# Reviewing a minibinder for a Pelagomonadales START domain

The target is a START domain-containing protein from Pelagomonadales.

Target sequence, possibly one domain of the protein: MASQTHISPLLFLAAIATAAAKLTPEWRVVSAAKGVTTRARIDATSQLCAVHGEAVVEASVAELMSVFGDLDQHGHWDATLVDAREWTGADGGTYVYQRFKQPWPVRDRELVLRRREWRRNQTVSVHFESVDEGTPVAPGAVRTLAHTVWWNFTAVSETETLISHYSCVDPGGAIPAWARDLAVQRWCQSQILALVDTARRLGLRPVPAFASWGAPRAVELLRADPPPQPRVTPASAPFQFEPR

Starting binder: MKLSKKQREFLKTLLDLQSLLFQMFSNMGADEDDVDFVFDKIKKDAKKKGVKFSEKKLKEVKEKLKKALKEGKIYEFFYGDGGWYDNTKSLFS

The predicted pose of the binder on its target:
Amino acid sequence: MASQTHISPLLFLAAIATAAAKLTPEWRVVSAAKGVTTRARIDATSQLCAVHGEAVVEASVAELMSVFGDLDQHGHWDATLVDAREWTGADGGTYVYQRFKQPWPVRDRELVLRRREWRRNQTVSVHFESVDEGTPVAPGAVRTLAHTVWWNFTAVSETETLISHYSCVDPGGAIPAWARDLAVQRWCQSQILALVDTARRLGLRPVPAFASWGAPRAVELLRADPPPQPRVTPASAPFQFEPR
Amino acid sequence: MKLSKKQREFLKTLLDLQSLLFQMFSNMGADEDDVDFVFDKIKKDAKKKGVKFSEKKLKEVKEKLKKALKEGKIYEFFYGDGGWYDNTKSLFS
């Protein structure tokens, strides 16, 4: 059945994403290309950029989760990643250190992330939040402290996953607003596509702990409740929406 | 080589963009239309701020990035010898 006979042409969304390049305090669709719908806003008080991306991808939840368990593969996402370490903290949580090389005279960036994972119904959630943990600062590097990321993976079938990605980031530096807006438009799309490409290209085997994650009725109790996720309100379609 | 105050400040802005632009073209799926947009905005910003620069060299740097994008040599364009720092500094010589 051709769903397009019931819905306004999607070509409209691509044009809207281009026209909506400027960020506002309200969520707006900024891209709907390559199978990824991206929404963005800027918080008027903190000036942080918030972005949300959504896509159905042909990879299982277990395959997607394998990327987070392999530190050696993170470099395939970002060629400037020159040091990465993972450890279990005193609270039992997983912590990740990353350092990104920058050319002189720009100082390398480094961050420590607390990674936490939950399963609720058919969804696996992964949360990364920058923390001020006592990892030694590399000589000359700058520690980044304003970074939070959510990944939600909902099994649609044994081979397909709905990805919902949220990032709240400080774009950093005294960069022009047009550069910030362009980067925000690309961020969620790039992260989702990179995750999928990494999982497929490297032939990663599903992580055994997640191999059964795809059953619609599987329920697991996590040790602690997940932190609240930001609620994303879809922007109104500005033109020829589907007839209601 | 002596840069005016406006040129030094604008060069710093361009150098601050290096990491972001590298990420966009290496990892975030930016394409040749994005190259055109970025360099059009750089040109407009420099003119708006009254910064003297070579439009010819700006176009040459734009084409170098398009070539690097087609050849998959984005890291070399931004971080290699004769890369982003040298190319952006050359706009003011």
């Amino acid at each position: 059945m051709a769903s397009q006979t019931h819905i306004s042409p999607l070509l409209f969304l691509a044009a809207i994403a281009t026209a909506a390049a400027k960020l506002t305090p309200e969520w707006r669709v900024v891209s709907a290309a390559k199978g990824v719908t991206t929404r963005a806003r800027i918080d008027a008080t903190s000036q942080l950029c918030a972005v949300h991306g959504e896509a159905v991808v042909e990879a299982s939840v277990a395959e997607l989760m394998s990327v987070f368990g392999d530190l050696d593969q993170h470099g395939h996402w970002d060629a400037t990643l020159v040091d990465a370490r993972e450890w279990t903290g005193a609270d039992g949580g997983t912590y990740v250190y990353q350092r990104f090389k920058q050319p002189w005279p720009v100082r390398d960036r480094e961050l420590v992330l607390r990674r936490r994972e939950w399963r609720r119904n058919q969804t696996v959630s992964v949360h990364f939040e920058s923390v001020d943990e006592g990892t030694p600062v590399a000589p000359g590097a700058v520690r980044t402290l304003a970074h939070t990321v959510w990944w939600n993976f909902t099994a649609v079938s044994e081979t397909e996953t709905l990805i919902s990605h949220y990032s709240c980031v400080d774009p950093g530096g005294a960069i022009p607003a047009w550069a910030r807006d362009l980067a925000v438009q690309r961020w969620c799309q790039s992260q989702i596509l990179a995750l999928v490409d990494t999982a497929r290209r490297l032939g990663l085997r599903p992580v055994p702990a997640f191999a059964s994650w795809g059953a619609p009725r599987a329920v697991e109790l996590l040790r602690a409740d997940p932190p609240p996720q930001p609620r994303v309100t879809p922007a109104s379609a500005p033109f020829q929406f589907e007839p209601r | 080589m002596k840069l005016s105050k406006k040129q030094r400040e604008f060069l710093k802005t361009l150098l601050d963009l290096q990491s972001l632009l590298f990420q966009m073209f290496s990892n975030m799926g930016a394409d040749e239309d994005d190259v055109d947009f970025v360099f059009d905005k750089i040109k407009k910003d420099a003119k708006k701020k009254g910064v003297k620069f070579s439009e010819k060299k700006l176009k040459e740097v734009k084409e170098k990035l398009k070539k690097a994008l087609k050849e998959g040599k984005i890291y070399e364009f931004f971080y290699g010898d004769g890369g982003w720092y040298d190319n952006t500094k050359s706009l003011f010589s």

Every structure and outcome here is a computational prediction, with nothing measured in the lab.

## Trial 1

The substitution is Q to E at position 23, in binder helix 1, where glutamine has no consistent target partner. The ranking is essentially unchanged, and the starting design stays. E23 lies near the target's D78, but the like charges carry no evident cost.

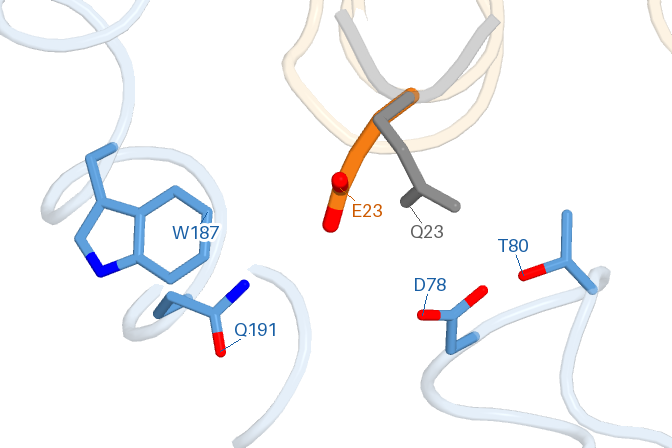
Q to E at position 23, with the old side chain gray, the new one orange, and target D78, T80, W187 and Q191 blue. Dashes in these pictures mark polar contacts in a single prediction; a bond that most other predictions lack is treated as absent in the text.

## Trial 2

L to E at position 17 replaces a helix 1 leucine that rests against target I175, P176 and W178. The variant ranks far lower, with no reliable placement on the target. A carboxylate is probably costly to bury against these nonpolar side chains.

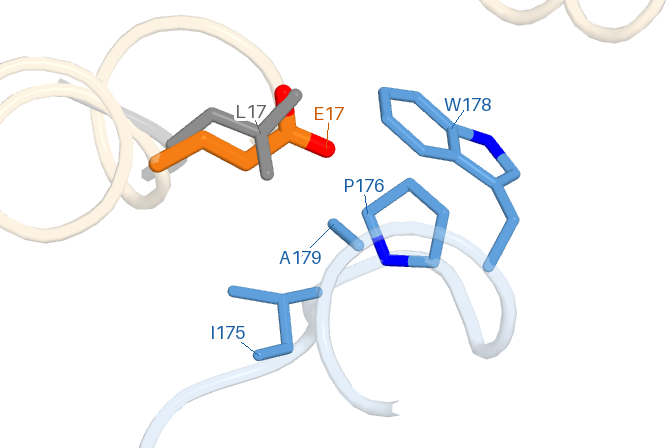
L to E at position 17, beside target I175, P176, W178 and A179.

## Trial 3

In helix 2, binder D45 hydrogen-bonds to target W178. With D to W at position 45, the design ranks lower and its binding mode is uncertain. Aspartate likely accepts a hydrogen bond from the indole NH, a role tryptophan cannot fill.

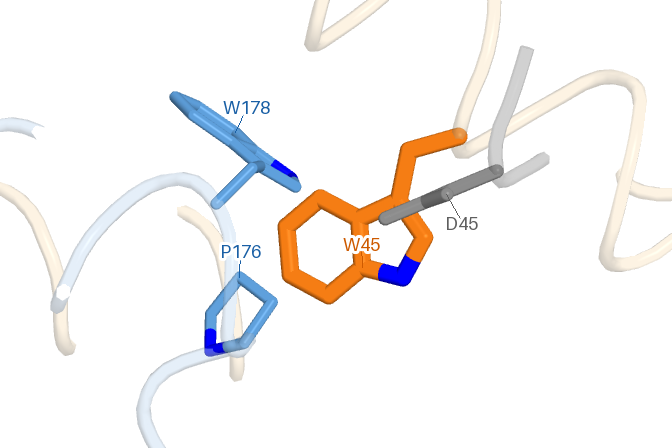
D to W at position 45, beside target P176 and W178.

## Trial 4

L to F at position 17 puts an aromatic ring where leucine meets target I175, P176 and W178. It ranks lower, and the new contacts cannot be assigned reliably. Since phenylalanine is also hydrophobic, size or shape seems to matter here.

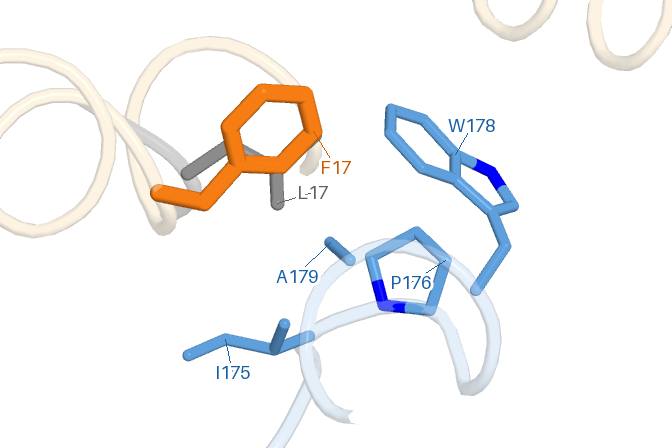
L to F at position 17, with target I175, P176, W178 and A179.

## Trial 5

This trial combines L to D at position 17, D to K at position 31 and I to M at position 42. Binder L17 covers target I175, P176 and W178, loop residue D31 grazes target R186, and I42 in helix 2 leans on target W178.

The combination ranks far lower and has no dependable pose. Charge at position 17 is a plausible cause, given trial 2, though the other substitutions may contribute.

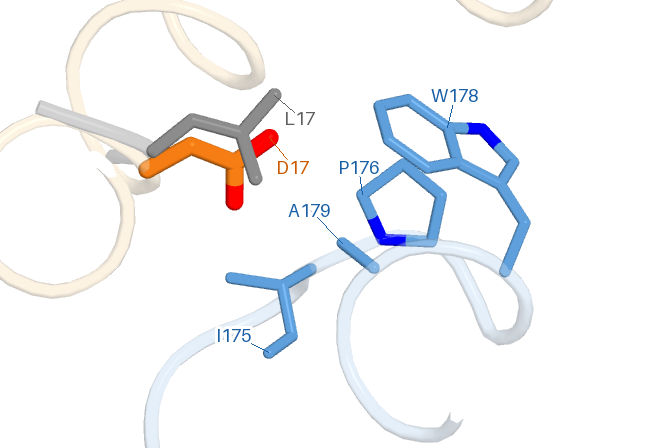
L to D at position 17, overlaid on the earlier pose with target I175, P176, W178 and A179.

## Trial 6

K to N at position 41 shortens a helix 2 side chain lying against target W178. The variant ranks higher and becomes the best design so far. The binder shifts, with N41 still against W178. A compact, neutral amide may sit more comfortably beside the ring, but the contacts alone do not explain the gain.

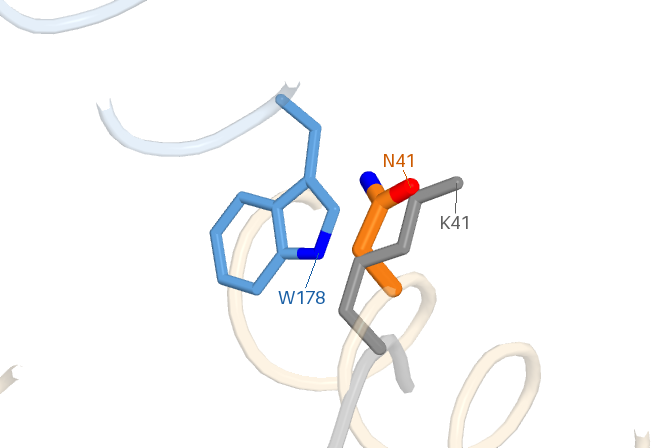
K to N at position 41, next to target W178.

## Trial 7

The substitutions are M to E at position 28, I to L at position 42 and D to H at position 45. Binder loop residue M28 contacts target A183, R186, W187 and S190, while I42 touches target W178 and D45 hydrogen-bonds to it.

The result ranks far lower, leaving the interface unresolved. Either a charge on a partly nonpolar patch or disruption around W178 could be responsible.

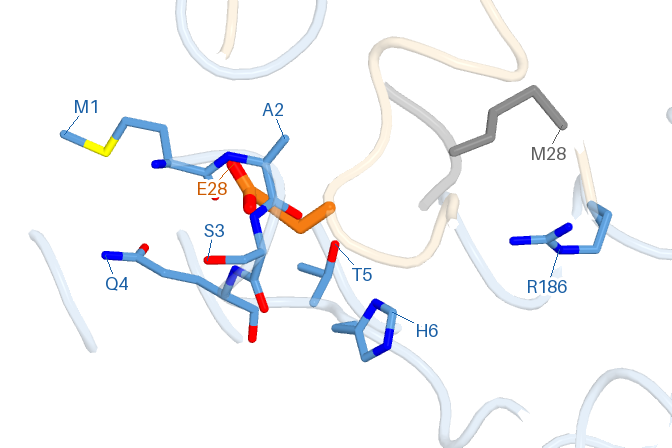
M to E at position 28, overlaid on the earlier pose with target R186 and M1 through H6.

## Trial 8

L to Y at position 17 comes with D to L at position 34 and N to F at position 41. Binder L17 sits on target I175, P176 and W178. In helix 2, D34 forms a salt bridge with target R186, and N41 touches target W178.

This design ranks far lower, and its placement is doubtful. Leucine cannot keep the salt bridge, and the added rings may crowd W178, but these effects cannot be separated.

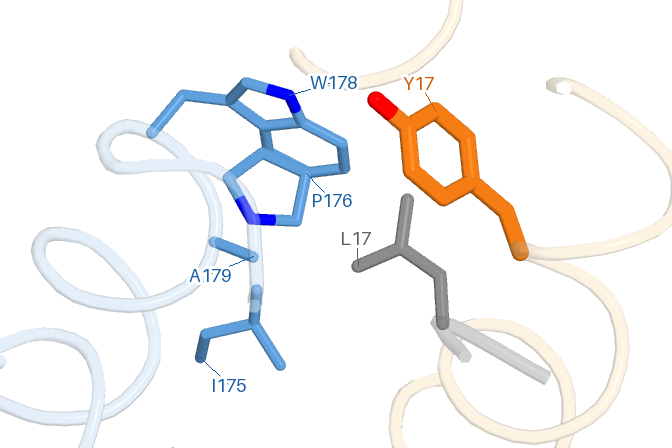
L to Y at position 17, with target I175, P176, W178 and A179.

## Trial 9

Helix 1 takes D to N at position 16 and S to E at position 19, while helix 2 takes K to E at position 48. Beforehand, D16 brushes target G173, A174 and I175, S19 just reaches target Q102, and K48 has no regular partner.

The variant ranks higher, and all three substitutions join N41 in the best design so far. In a shifted pose, E19 lies against target V106 and forms a salt bridge with target R109. N16 remains peripheral and E48 unengaged. Binder Y75 and Y79, in helix 4, gain contacts with target P103 and V106 respectively, while binder F22 leaves target T80 and binder G29 loses its backbone hydrogen bond to target R186. The new charge pair is a plausible contributor, but no substitution is tested alone.

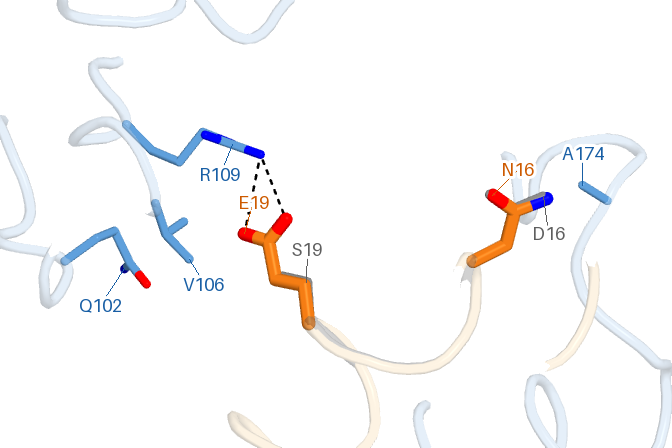
D to N at position 16 and S to E at position 19, with the old binder overlaid on the new pose beside target Q102, V106, R109 and A174.

## Trial 10

Here L to W at position 17 accompanies Q to T at position 23 and A to R at position 30. Binder L17 contacts target I175, P176 and W178, Q23 now hydrogen-bonds to target Q102, and loop residue A30 skims target R186.

The design ranks far lower, without a trustworthy pose. Tryptophan may be too bulky for its site, and threonine may be too short to reach Q102.

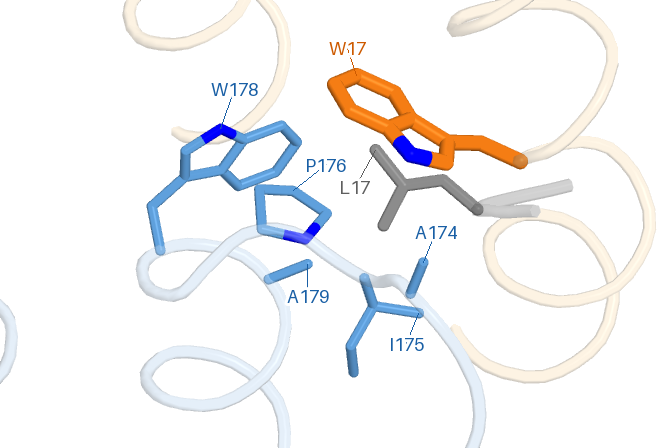
L to W at position 17, among target A174, I175, P176, W178 and A179.

## Trial 11

This trial makes N to G at position 16, N to Y at position 41 and D to Y at position 45. Binder N16 lightly touches target A174 and I175, while N41 and D45 engage target W178 through packing and a hydrogen bond respectively.

Together they rank far lower, and no clear binding mode emerges. Glycine could loosen helix 1, and the tyrosines could obstruct W178.

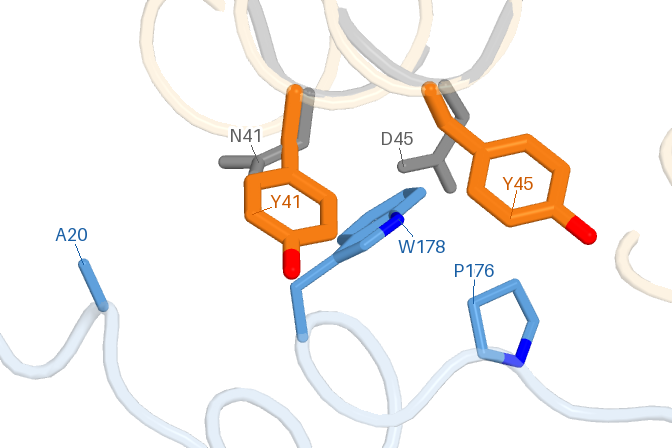
N to Y at position 41 and D to Y at position 45, overlaid on the earlier pose with target A20, P176 and W178.

## Trial 12

F to W at position 37 enlarges a helix 2 ring that contacts target W178 and L182. The variant ranks lower. W37 keeps the same partners, but the binder moves, suggesting that the larger ring fits only at some cost to the overall arrangement.

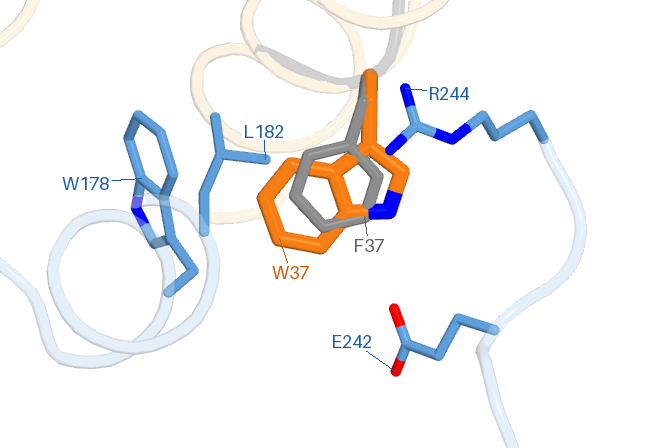
F to W at position 37, with the old binder overlaid on the new pose beside target W178, L182, E242 and R244.

## Trial 13

The substitutions are E to N at position 19, N to T at position 27 and D to V at position 45. Binder E19 touches target V106 and pairs with R109, N27 in helix 1 grazes target T80 and S190, and D45 hydrogen-bonds to target W178.

The variant ranks far lower. N19 only brushes target Q102, T27 has no lasting contact, and V45 scarcely reaches W178. Losing the salt bridge and hydrogen bond together is the likely explanation.

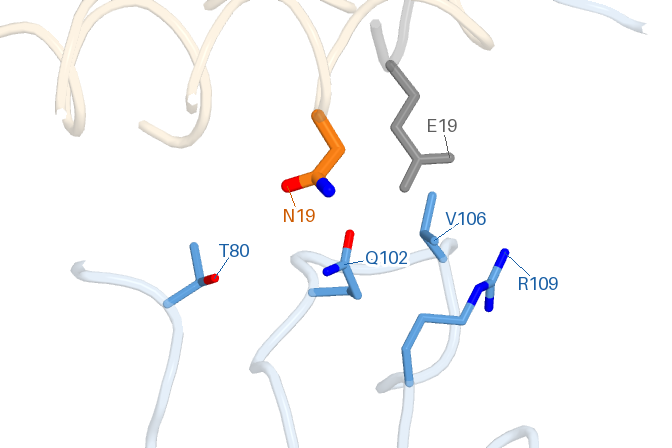
E to N at position 19, with target T80, Q102, V106 and R109.

## Trial 14

T to I at position 13 joins A to D at position 30 and D to V at position 45. Binder T13, in helix 1, rests on target P176, A30 skims target R186, and D45 bonds to target W178.

This set ranks lower. I13 stays on P176, D30 grazes target K34, and V45 hardly meets W178. As the pose moves, binder Q18 gains target P103, and binder Q23 and N27 gain target S190. Binder L17, M24 and Y75 lose target P176, A183 and P103 respectively. The missing D45 hydrogen bond is again a suspect, though not isolated.

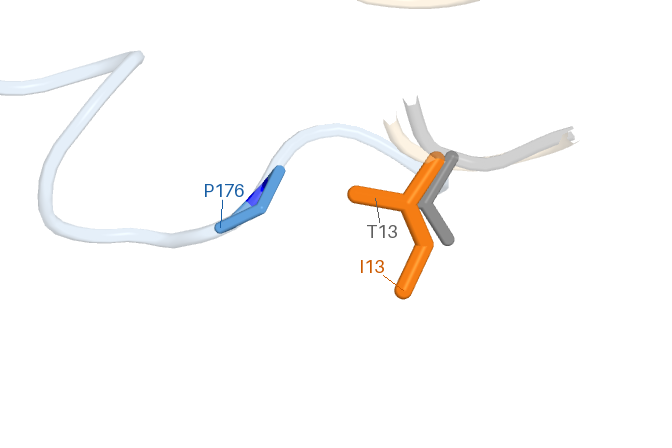
T to I at position 13, with the old binder overlaid on the new pose beside target P176.

## Trial 15

L to F at position 17 returns, now on the best design so far, where leucine still meets target I175, P176 and W178. It ranks far lower. F17 retains those partners, but the binder shifts and its E19 gains a hydrogen bond to target Q102. The ring seems to reach the same patch only by disturbing the wider fit.

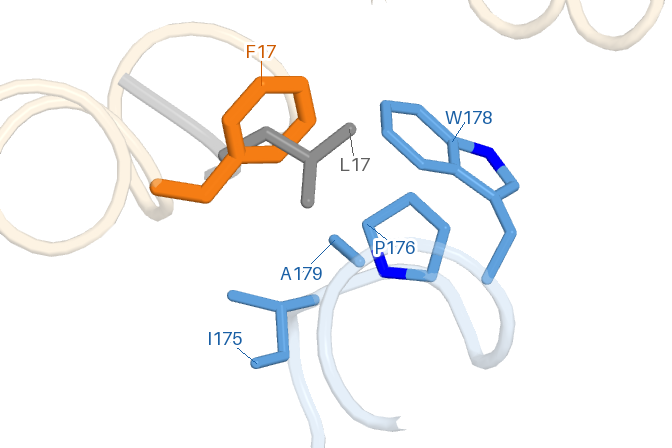
L to F at position 17, beside target I175, P176, W178 and A179.

## Trial 16

M to W at position 28 alters the loop residue now lying against target R186 and W187. The design ranks higher, so W28 is carried forward. It keeps those contacts and also reaches target A183. The broad indole probably covers this helical surface more fully, and aromatic rings generally sit well against arginine.

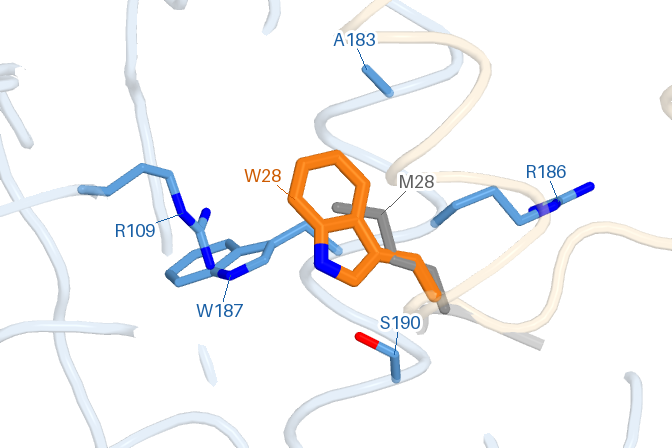
M to W at position 28, with target R109, A183, R186, W187 and S190.

## Trial 17

F to Y at position 22 adds a hydroxyl to a helix 1 ring resting on target P103 and V106. The variant ranks lower. Y22 makes no persistent contact, and although binder E19 gains target P103, binder D34 loses its packing against target R186. Hydrogen bonds from binder Q23 to target Q102 and from binder Y75 to the target's W104 backbone also disappear. The hydroxyl may be poorly accommodated on this nonpolar patch.

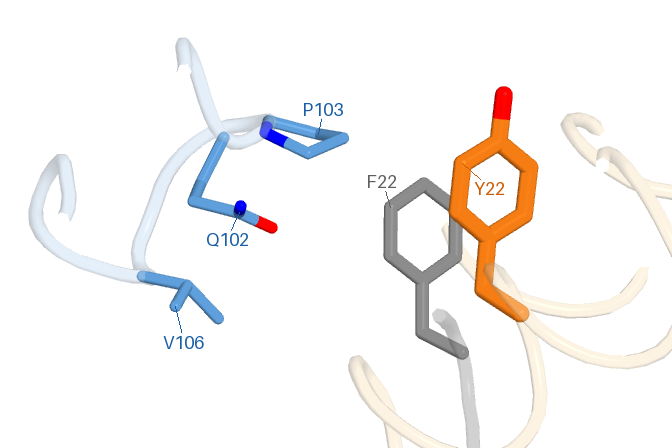
F to Y at position 22, with target Q102, P103 and V106.

## The final design

The best design overall comes from trial 16 and ranks far higher than the start, with a confidently predicted interface. It carries D to N at position 16, S to E at position 19, M to W at position 28, K to N at position 41 and K to E at position 48.

Final binder: MKLSKKQREFLKTLLNLQELLFQMFSNWGADEDDVDFVFDNIKKDAKEKGVKFSEKKLKEVKEKLKKALKEGKIYEFFYGDGGWYDNTKSLFS

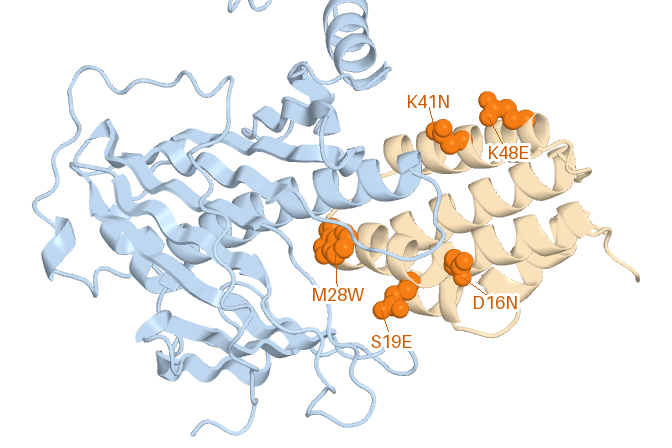
The final complex, with the target pale blue, the binder pale orange and the side chains that differ from the start as orange spheres.

## What this target wants from a binder

The predictions favor a close fit around target W178, built from binder L17, V38 and I42, a small amide at position 41 and a hydrogen-bond acceptor at position 45. Every variant that replaces L17 or D45 ranks lower, although many carry other substitutions too.

Along the same target helix, the modelled interface places nonpolar binder L20, M24 and F37 over the surface formed by A179, L182 and A183. It favors tryptophan at position 28 against target A183, R186 and W187, with acidic binder D34 pairing with R186.

The target loop from Q102 to V106 takes aromatic packing from binder F22, Y75 and Y79 and a hydrogen bond from binder Q23. Binder E19 touches V106, but its salt bridge to target R109 is not among the final contacts. Binder N16 ends up bonded to the target's A174 backbone. Both belong to a set, with E48, that ranks higher as a whole.

The predictions argue against charged or aromatic residues at position 17, losing the aspartate at 45, enlarging F37 to tryptophan and adding a hydroxyl to F22.